# Shaping a minibinder against a NUDIX hydrolase

The starting design is a three-helix, 80-residue minibinder that lays its third helix and tail against a NUDIX hydrolase from Burkholderiales.

Target: MPDATRLSCGVILLNERDQLLLAHATGSRWWDLPKGLAEPGESPFDAARRELREETGITLDEHGWADLGRHRYRPRKDLHLFTRRVHTRDVCLQDCVCTTSFRHPRSGRMLPEVDAFCWYDPADVPHRCAKAMTALLQDNGLLARALAASGASVAP

Starting binder: MEEEEEKKKYKKEFDEIIKTFEQYMEAYDGDYEEEYEEYKELLKELKKQLNENPKVVPELLKAVAELVFELYREIYRDLR

The binder's F69 rests against the target's F102, H104 and P105, while its R73, R77 and R80 pair with the target's E113. The junction of the first two helices meets the target's R74 and R76.

All structures and binding effects here come from computation, not from experiments. Each mutant is built on the reference, the best design so far, and compared with it. Residues belong to the binder unless assigned to the target.

## 1. F69W and D78W

F69 lies against the target's G27, F102, H104 and P105, and D78 bonds to the target's Y73, R74 and K77. If only stronger binders are worth keeping, does F69W with D78W qualify?

It doesn't; predicted binding drops sharply. No reliable pose emerges, perhaps because two tryptophans crowd the interface.

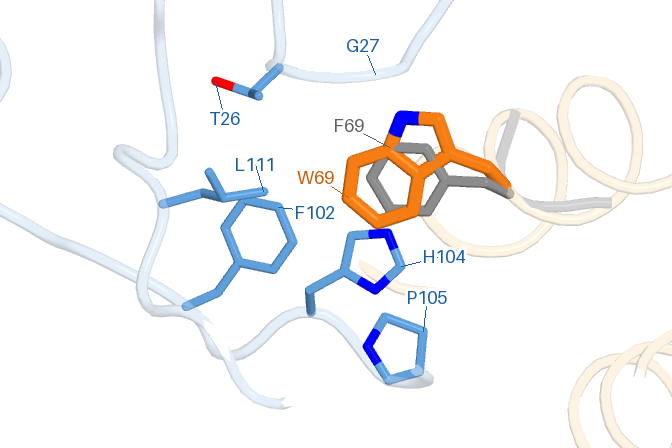
F69W near the target's F102, H104 and P105, with the old side chain gray, the new one orange and target residues blue. Each close-up shows one of several predicted models, with close polar atoms joined by dashes; a bond that most other predictions lack is treated as absent in the text.

## 2. R73E and E74S

In helix 3, R73 pairs with the target's E113, and E74 with the target's R29. How do R73E and E74S affect recognition?

Predicted recognition suffers badly. The placement becomes uncertain, plausibly because both salt bridges are removed and an acid now faces an acid.

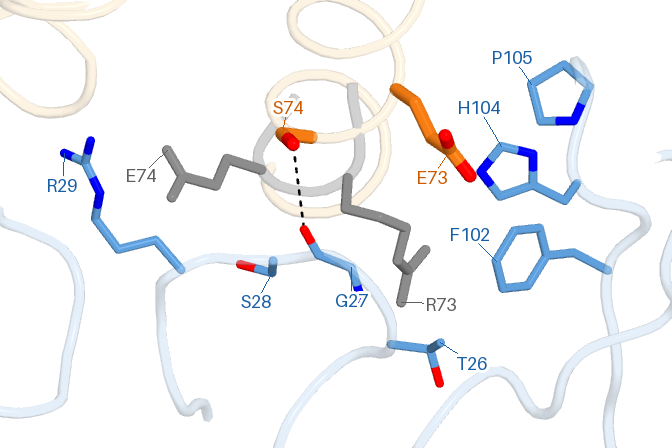
R73E and E74S with the target's T26, G27, S28 and R29.

## 3. E70Q and R73T

E70 pairs with the target's R29, and R73 runs along the target's T26–S28 loop. Do E70Q and R73T reduce affinity?

No, predicted affinity seems steady, and the reference stays. Both salt bridges go, but T73 hydrogen-bonds to the backbone of the target's G27 and S28, which may compensate.

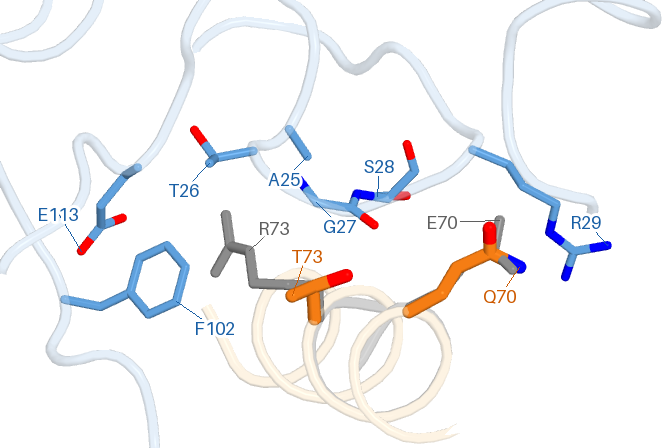
R73T and E70Q with the target's T26–R29 and E113.

## 4. E16Q and D31W

In helix 1, E16 grazes the target's R106, and D31 bonds to the target's R74 and R76. Do E16Q and D31W make a better or worse binder?

Neither; the prediction is comparable, so the reference stands. W31 makes little contact, but Y28, D29 and G30 take up the same arginines, possibly offsetting the loss.

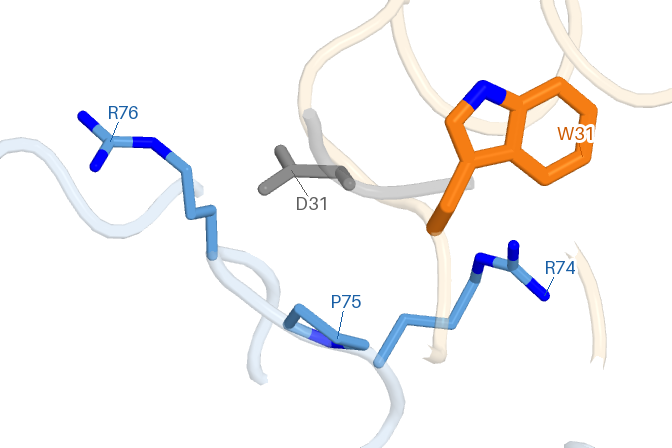
D31W beside the target's R74, P75 and R76.

## 5. R73I and R77Q

R73 and R77 share the target's E113, and R77 also pairs with the target's D32 and E55. Does R73I with R77Q earn a place?

It doesn't; predicted binding goes down, with no dependable pose. Removing both positive charges may leave this acidic patch poorly matched.

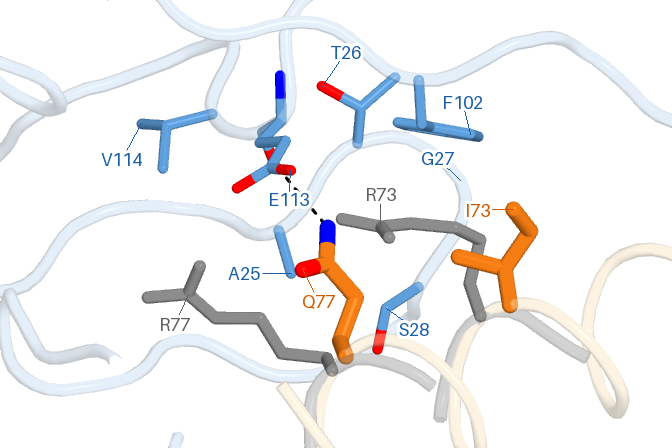
R77Q and R73I near the target's A25, F102 and E113.

## 6. E37K, E70M and R77H

E37 has no lasting contact, E70 pairs with the target's R29, and R77 sits among target acids but close to the target's K35. What do E37K, E70M and R77H do to recognition?

Predicted recognition improves, and this mutant becomes the reference. K37 stays free, M70 lies on the target's S28 and R29, and H77 touches the target's A25 and hydrogen-bonds to its E113. Histidine may ease repulsion from that lysine, though the three effects cannot be separated.

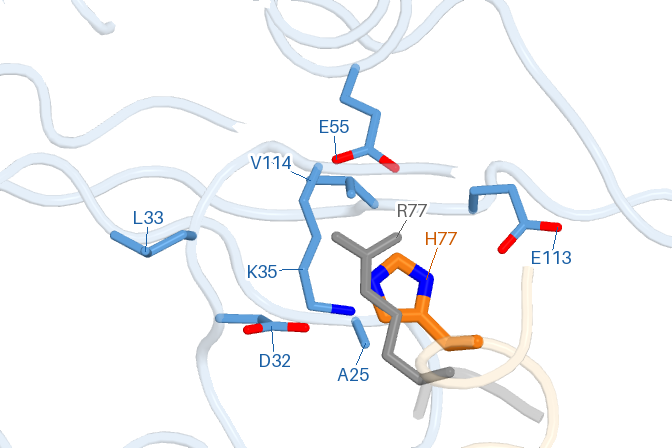
R77H with the target's A25, D32, K35 and E113.

## 7. E35D and Y39F

In helix 2, E35 pairs with the target's R74, and Y39 hydrogen-bonds to the target's R29. Do E35D and Y39F weaken affinity?

Yes, predicted affinity decreases. Neither new residue keeps a steady contact, probably because aspartate is too short and phenylalanine lacks the hydroxyl.

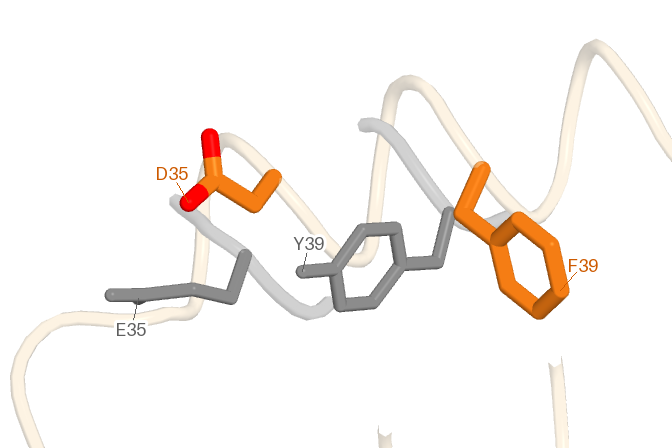
E35D and Y39F, with the old binder laid onto the new pose and no target residue near enough to draw.

## 8. E34M and E74R

E34 pairs with the target's K131, while E74 bonds to the target's R29 and W30. Is the binder better or worse with E34M and E74R?

Much worse, by prediction, and its position is unresolved. Two salt bridges are removed, and R74 would likely repel the target's R29.

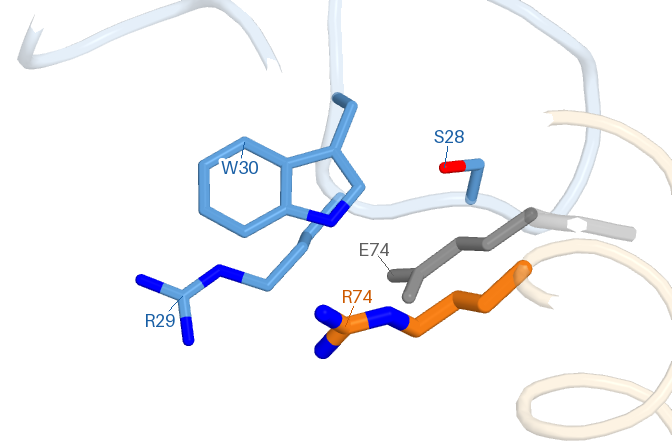
E74R beside the target's S28, R29 and W30.

## 9. D31E, F69N and E74S

D31 contacts the target's R6, R74 and R76, F69 covers the target's F102–P105 patch, and E74 pairs with the target's R29. Is the mutant with D31E, F69N and E74S worth keeping?

No; predicted binding falls. E31 adds a salt bridge to the target's R76, but N69 leaves the patch for the target's R106, and S74 offers hydrogen bonds without charge. Those losses probably dominate.

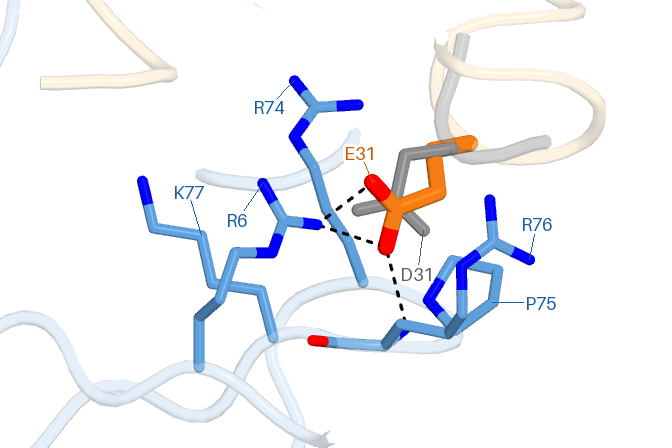
D31E with the target's R6, R74, P75 and R76.

## 10. E74K and R80L

E74 pairs with the target's R29, and the terminal R80 with the target's E113. How does recognition respond to E74K and R80L?

It suffers greatly in the prediction, which settles on no clear pose. Lysine brings a like charge to the arginine and leucine cannot pair with the glutamate, so either could be responsible.

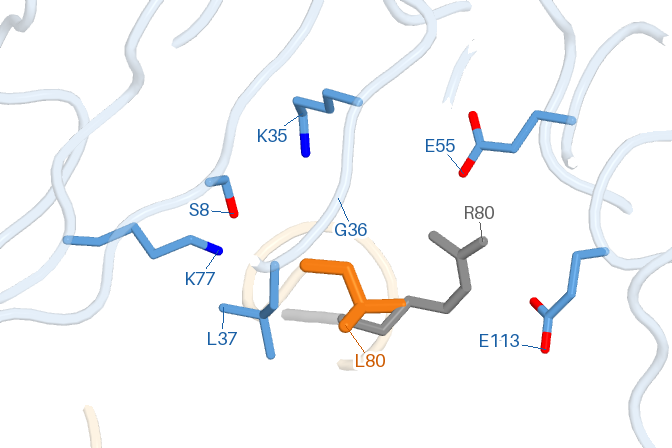
R80L near the target's L37, E55 and E113.

## 11. Y32R and E74Y

The loop residue Y32 rests on the target's R74, and E74 fits against the target's S28–W30. Do Y32R and E74Y lower affinity?

Yes, predicted affinity falls steeply, with no trustworthy pose. Putting arginine beside arginine while removing an acid probably suits this basic surface poorly.

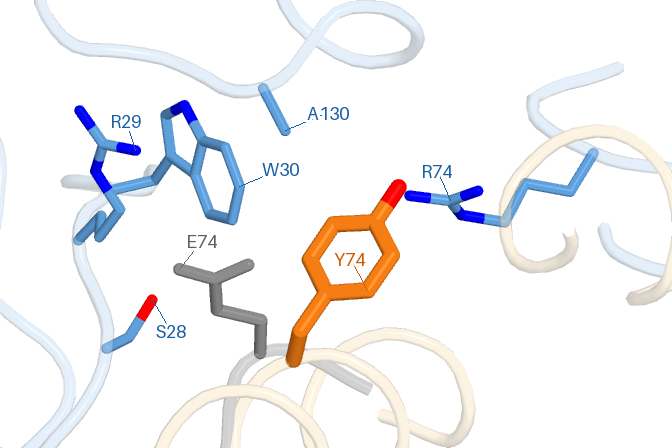
E74Y near the target's S28, R29 and W30.

## 12. Y72H and E74L

Y72 leans on the target's P105, and E74 bonds to the target's R29 and W30. Do Y72H and E74L help or harm the binder?

The predicted binder is far worse and cannot be placed with confidence. Leucine cannot reproduce glutamate's polar bonds, and histidine may cover the proline less well.

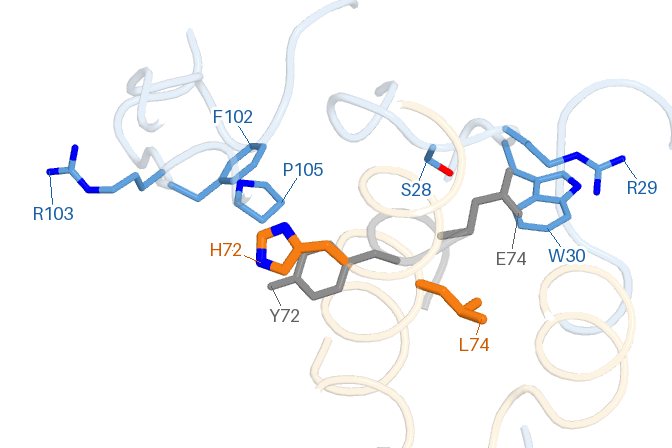
E74L and Y72H with the target's R29, W30 and P105.

## 13. I18V and G30D

In helix 1, I18 has no regular target contact, and G30 only brushes the target's P75 and R76. Does I18V with G30D make the cut?

It does; predicted binding goes up, giving a new reference. Both positions touch the target much as before, and E74 loses its hydrogen bond to the target's W30. The contacts don't explain the gain, though an acid may suit the basic neighbourhood.

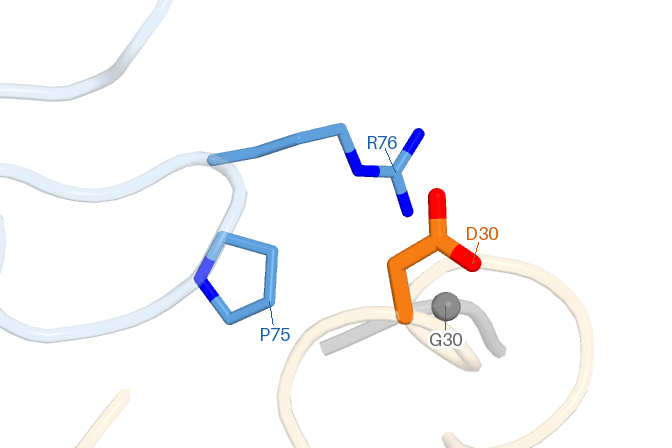
G30D beside the target's P75 and R76.

## 14. E33P and L71F

E33, at the start of helix 2, has no stable contact, and L71 skims the target's R29. What happens to recognition with E33P and L71F?

Predicted recognition improves, and both replacements are carried forward. P33 meets the target's P75, while F71 stays off the target. D31 gains a salt bridge to the target's R76, and E38 to the target's R29 and K131. Proline often suits a helix's first turn and may steady this region.

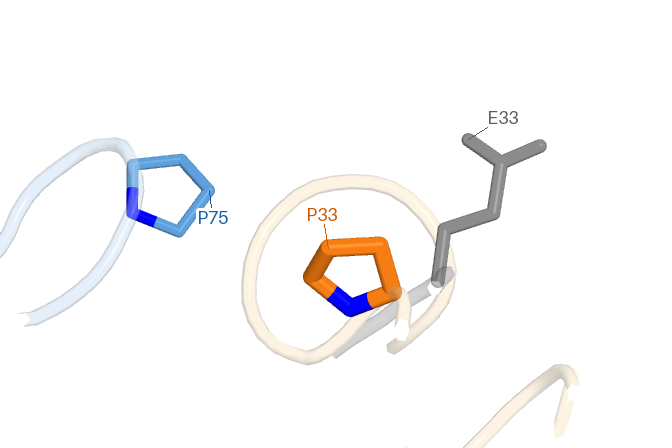
E33P next to the target's P75.

## 15. Y32F and M70Q

Y32 rests on the target's R74 and hydrogen-bonds to its R6, while M70 lies on the target's R29. Do Y32F and M70Q cost affinity?

Yes, modelled affinity decreases. F32 keeps its packing but loses the hydrogen bond, and Q70 touches the target's S28 and R29. The missing hydroxyl or the less hydrophobic glutamine could account for this.

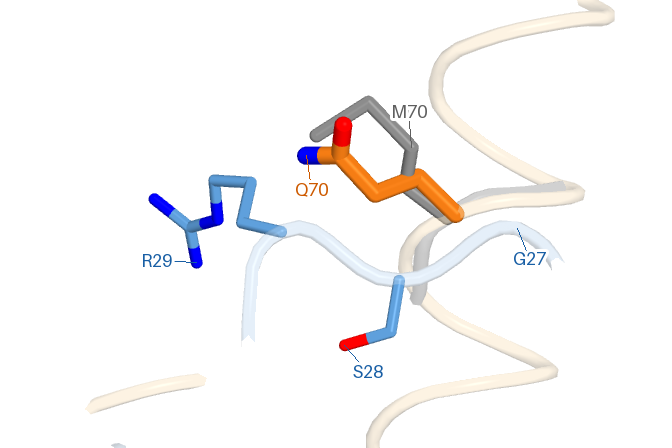
M70Q with the target's G27, S28 and R29.

## 16. F69L and D78E

F69 covers the patch around the target's F102, and D78 pairs with the target's K35, R74 and K77. Do F69L and D78E yield a better or worse binder?

A much worse one, as predicted. L69 keeps the same neighbours, but E78 retains only the target's R74. The longer acid probably misses the lysines, and leucine may fill the patch less well.

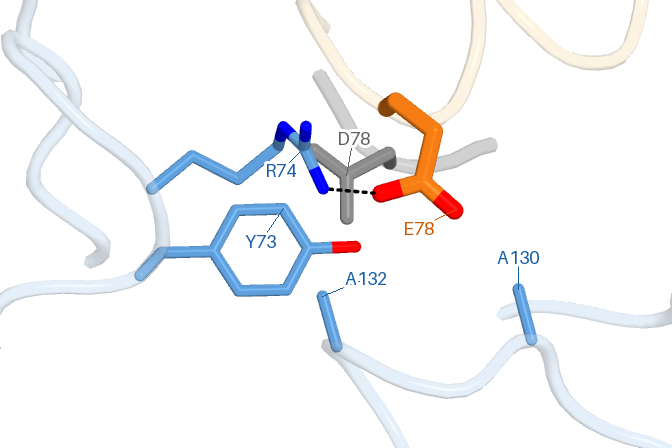
D78E near the target's Y73 and R74, with the old binder laid onto the new pose.

## 17. D31T, M70F and R73N

D31 pairs with the target's R76, M70 touches the target's R29, and R73 bonds to the target's T26 and E113. Do D31T, M70F and R73N qualify as an improvement?

They don't; predicted binding plunges, leaving no credible pose. Positions 31 and 73 each tolerate lost charge in earlier mutants, so the combined loss or the bulky F70 may be responsible.

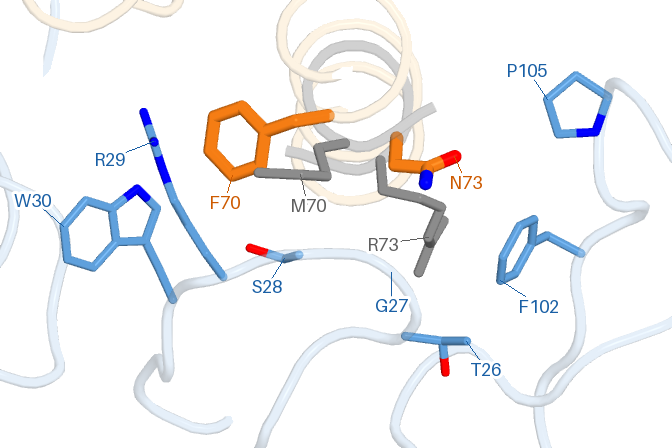
R73N and M70F with the target's T26–W30 and F102.

## 18. R73K and H77Y

R73 and H77 both bond to the target's E113, and R73 also to the backbone of the target's T26. How is recognition affected by R73K and H77Y?

Predicted recognition suffers severely. K73 keeps its packing but loses the salt bridge and the bond to the target's T26. Y77 touches the target's F102 and E113 without a hydrogen bond. Retaining charge and a ring seems insufficient without those bonds.

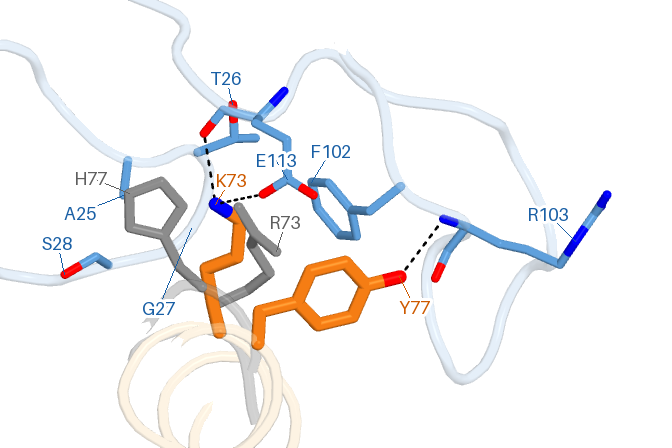
R73K and H77Y with the target's T26, F102 and E113.

## 19. P33A and H77F

P33 touches the target's P75, and H77 contacts the target's A25 and E113. Do P33A and H77F diminish affinity?

Yes, computed affinity decreases. A33 loses contact, while F77 spreads against the target's A25, D32, E55, E113 and V114. A nonpolar ring probably suits these acids poorly, and losing proline may contribute.

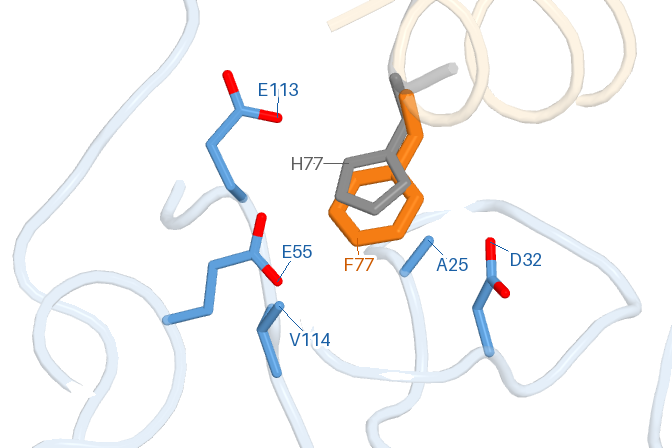
H77F among the target's A25, D32, E55, E113 and V114.

## What this target wants from a binder

The best design is mutant 14, which carries I18V, G30D, E33P, E37K, E70M, L71F and R77H. It is predicted to bind far better than the start, with a confidently modelled interface.

Final binder: MEEEEEKKKYKKEFDEIVKTFEQYMEAYDDDYPEEYKEYKELLKELKKQLNENPKVVPELLKAVAELVFMFYREIYHDLR

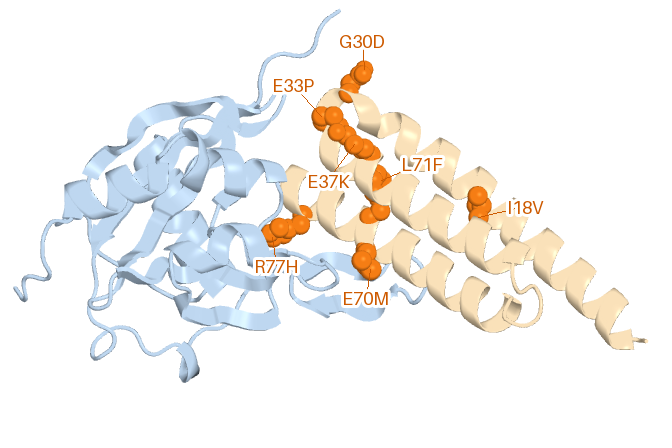
The final complex, with the target pale blue, the binder pale orange and side chains that differ from the start as orange spheres.

Because replacements come in groups, single-position preferences are inferences. Along helix 3, the predictions favor aromatic F69 and Y72 on the target's F102 and P105, and flexible, hydrophobic M70 on its R29. They favor glutamate at 74 for that same arginine, and the short D78 for the target's K35, R74 and K77. The target's E113 is best served by R73, H77 and R80, although threonine at 73 is tolerated alongside Q70.

Around helix 2, they favor P33 against the target's P75, hydroxyl-bearing Y32 and Y39 for its R6 and R29, and acids at 31, 35 and 38 facing its basic residues.

The predictions argue against replacing F69, E74 or D78, since every mutant that does so loses ground. They also discourage larger, less polar rings at 77, positive charges beside the target's arginines, and removing several salt bridges without new bonds to compensate.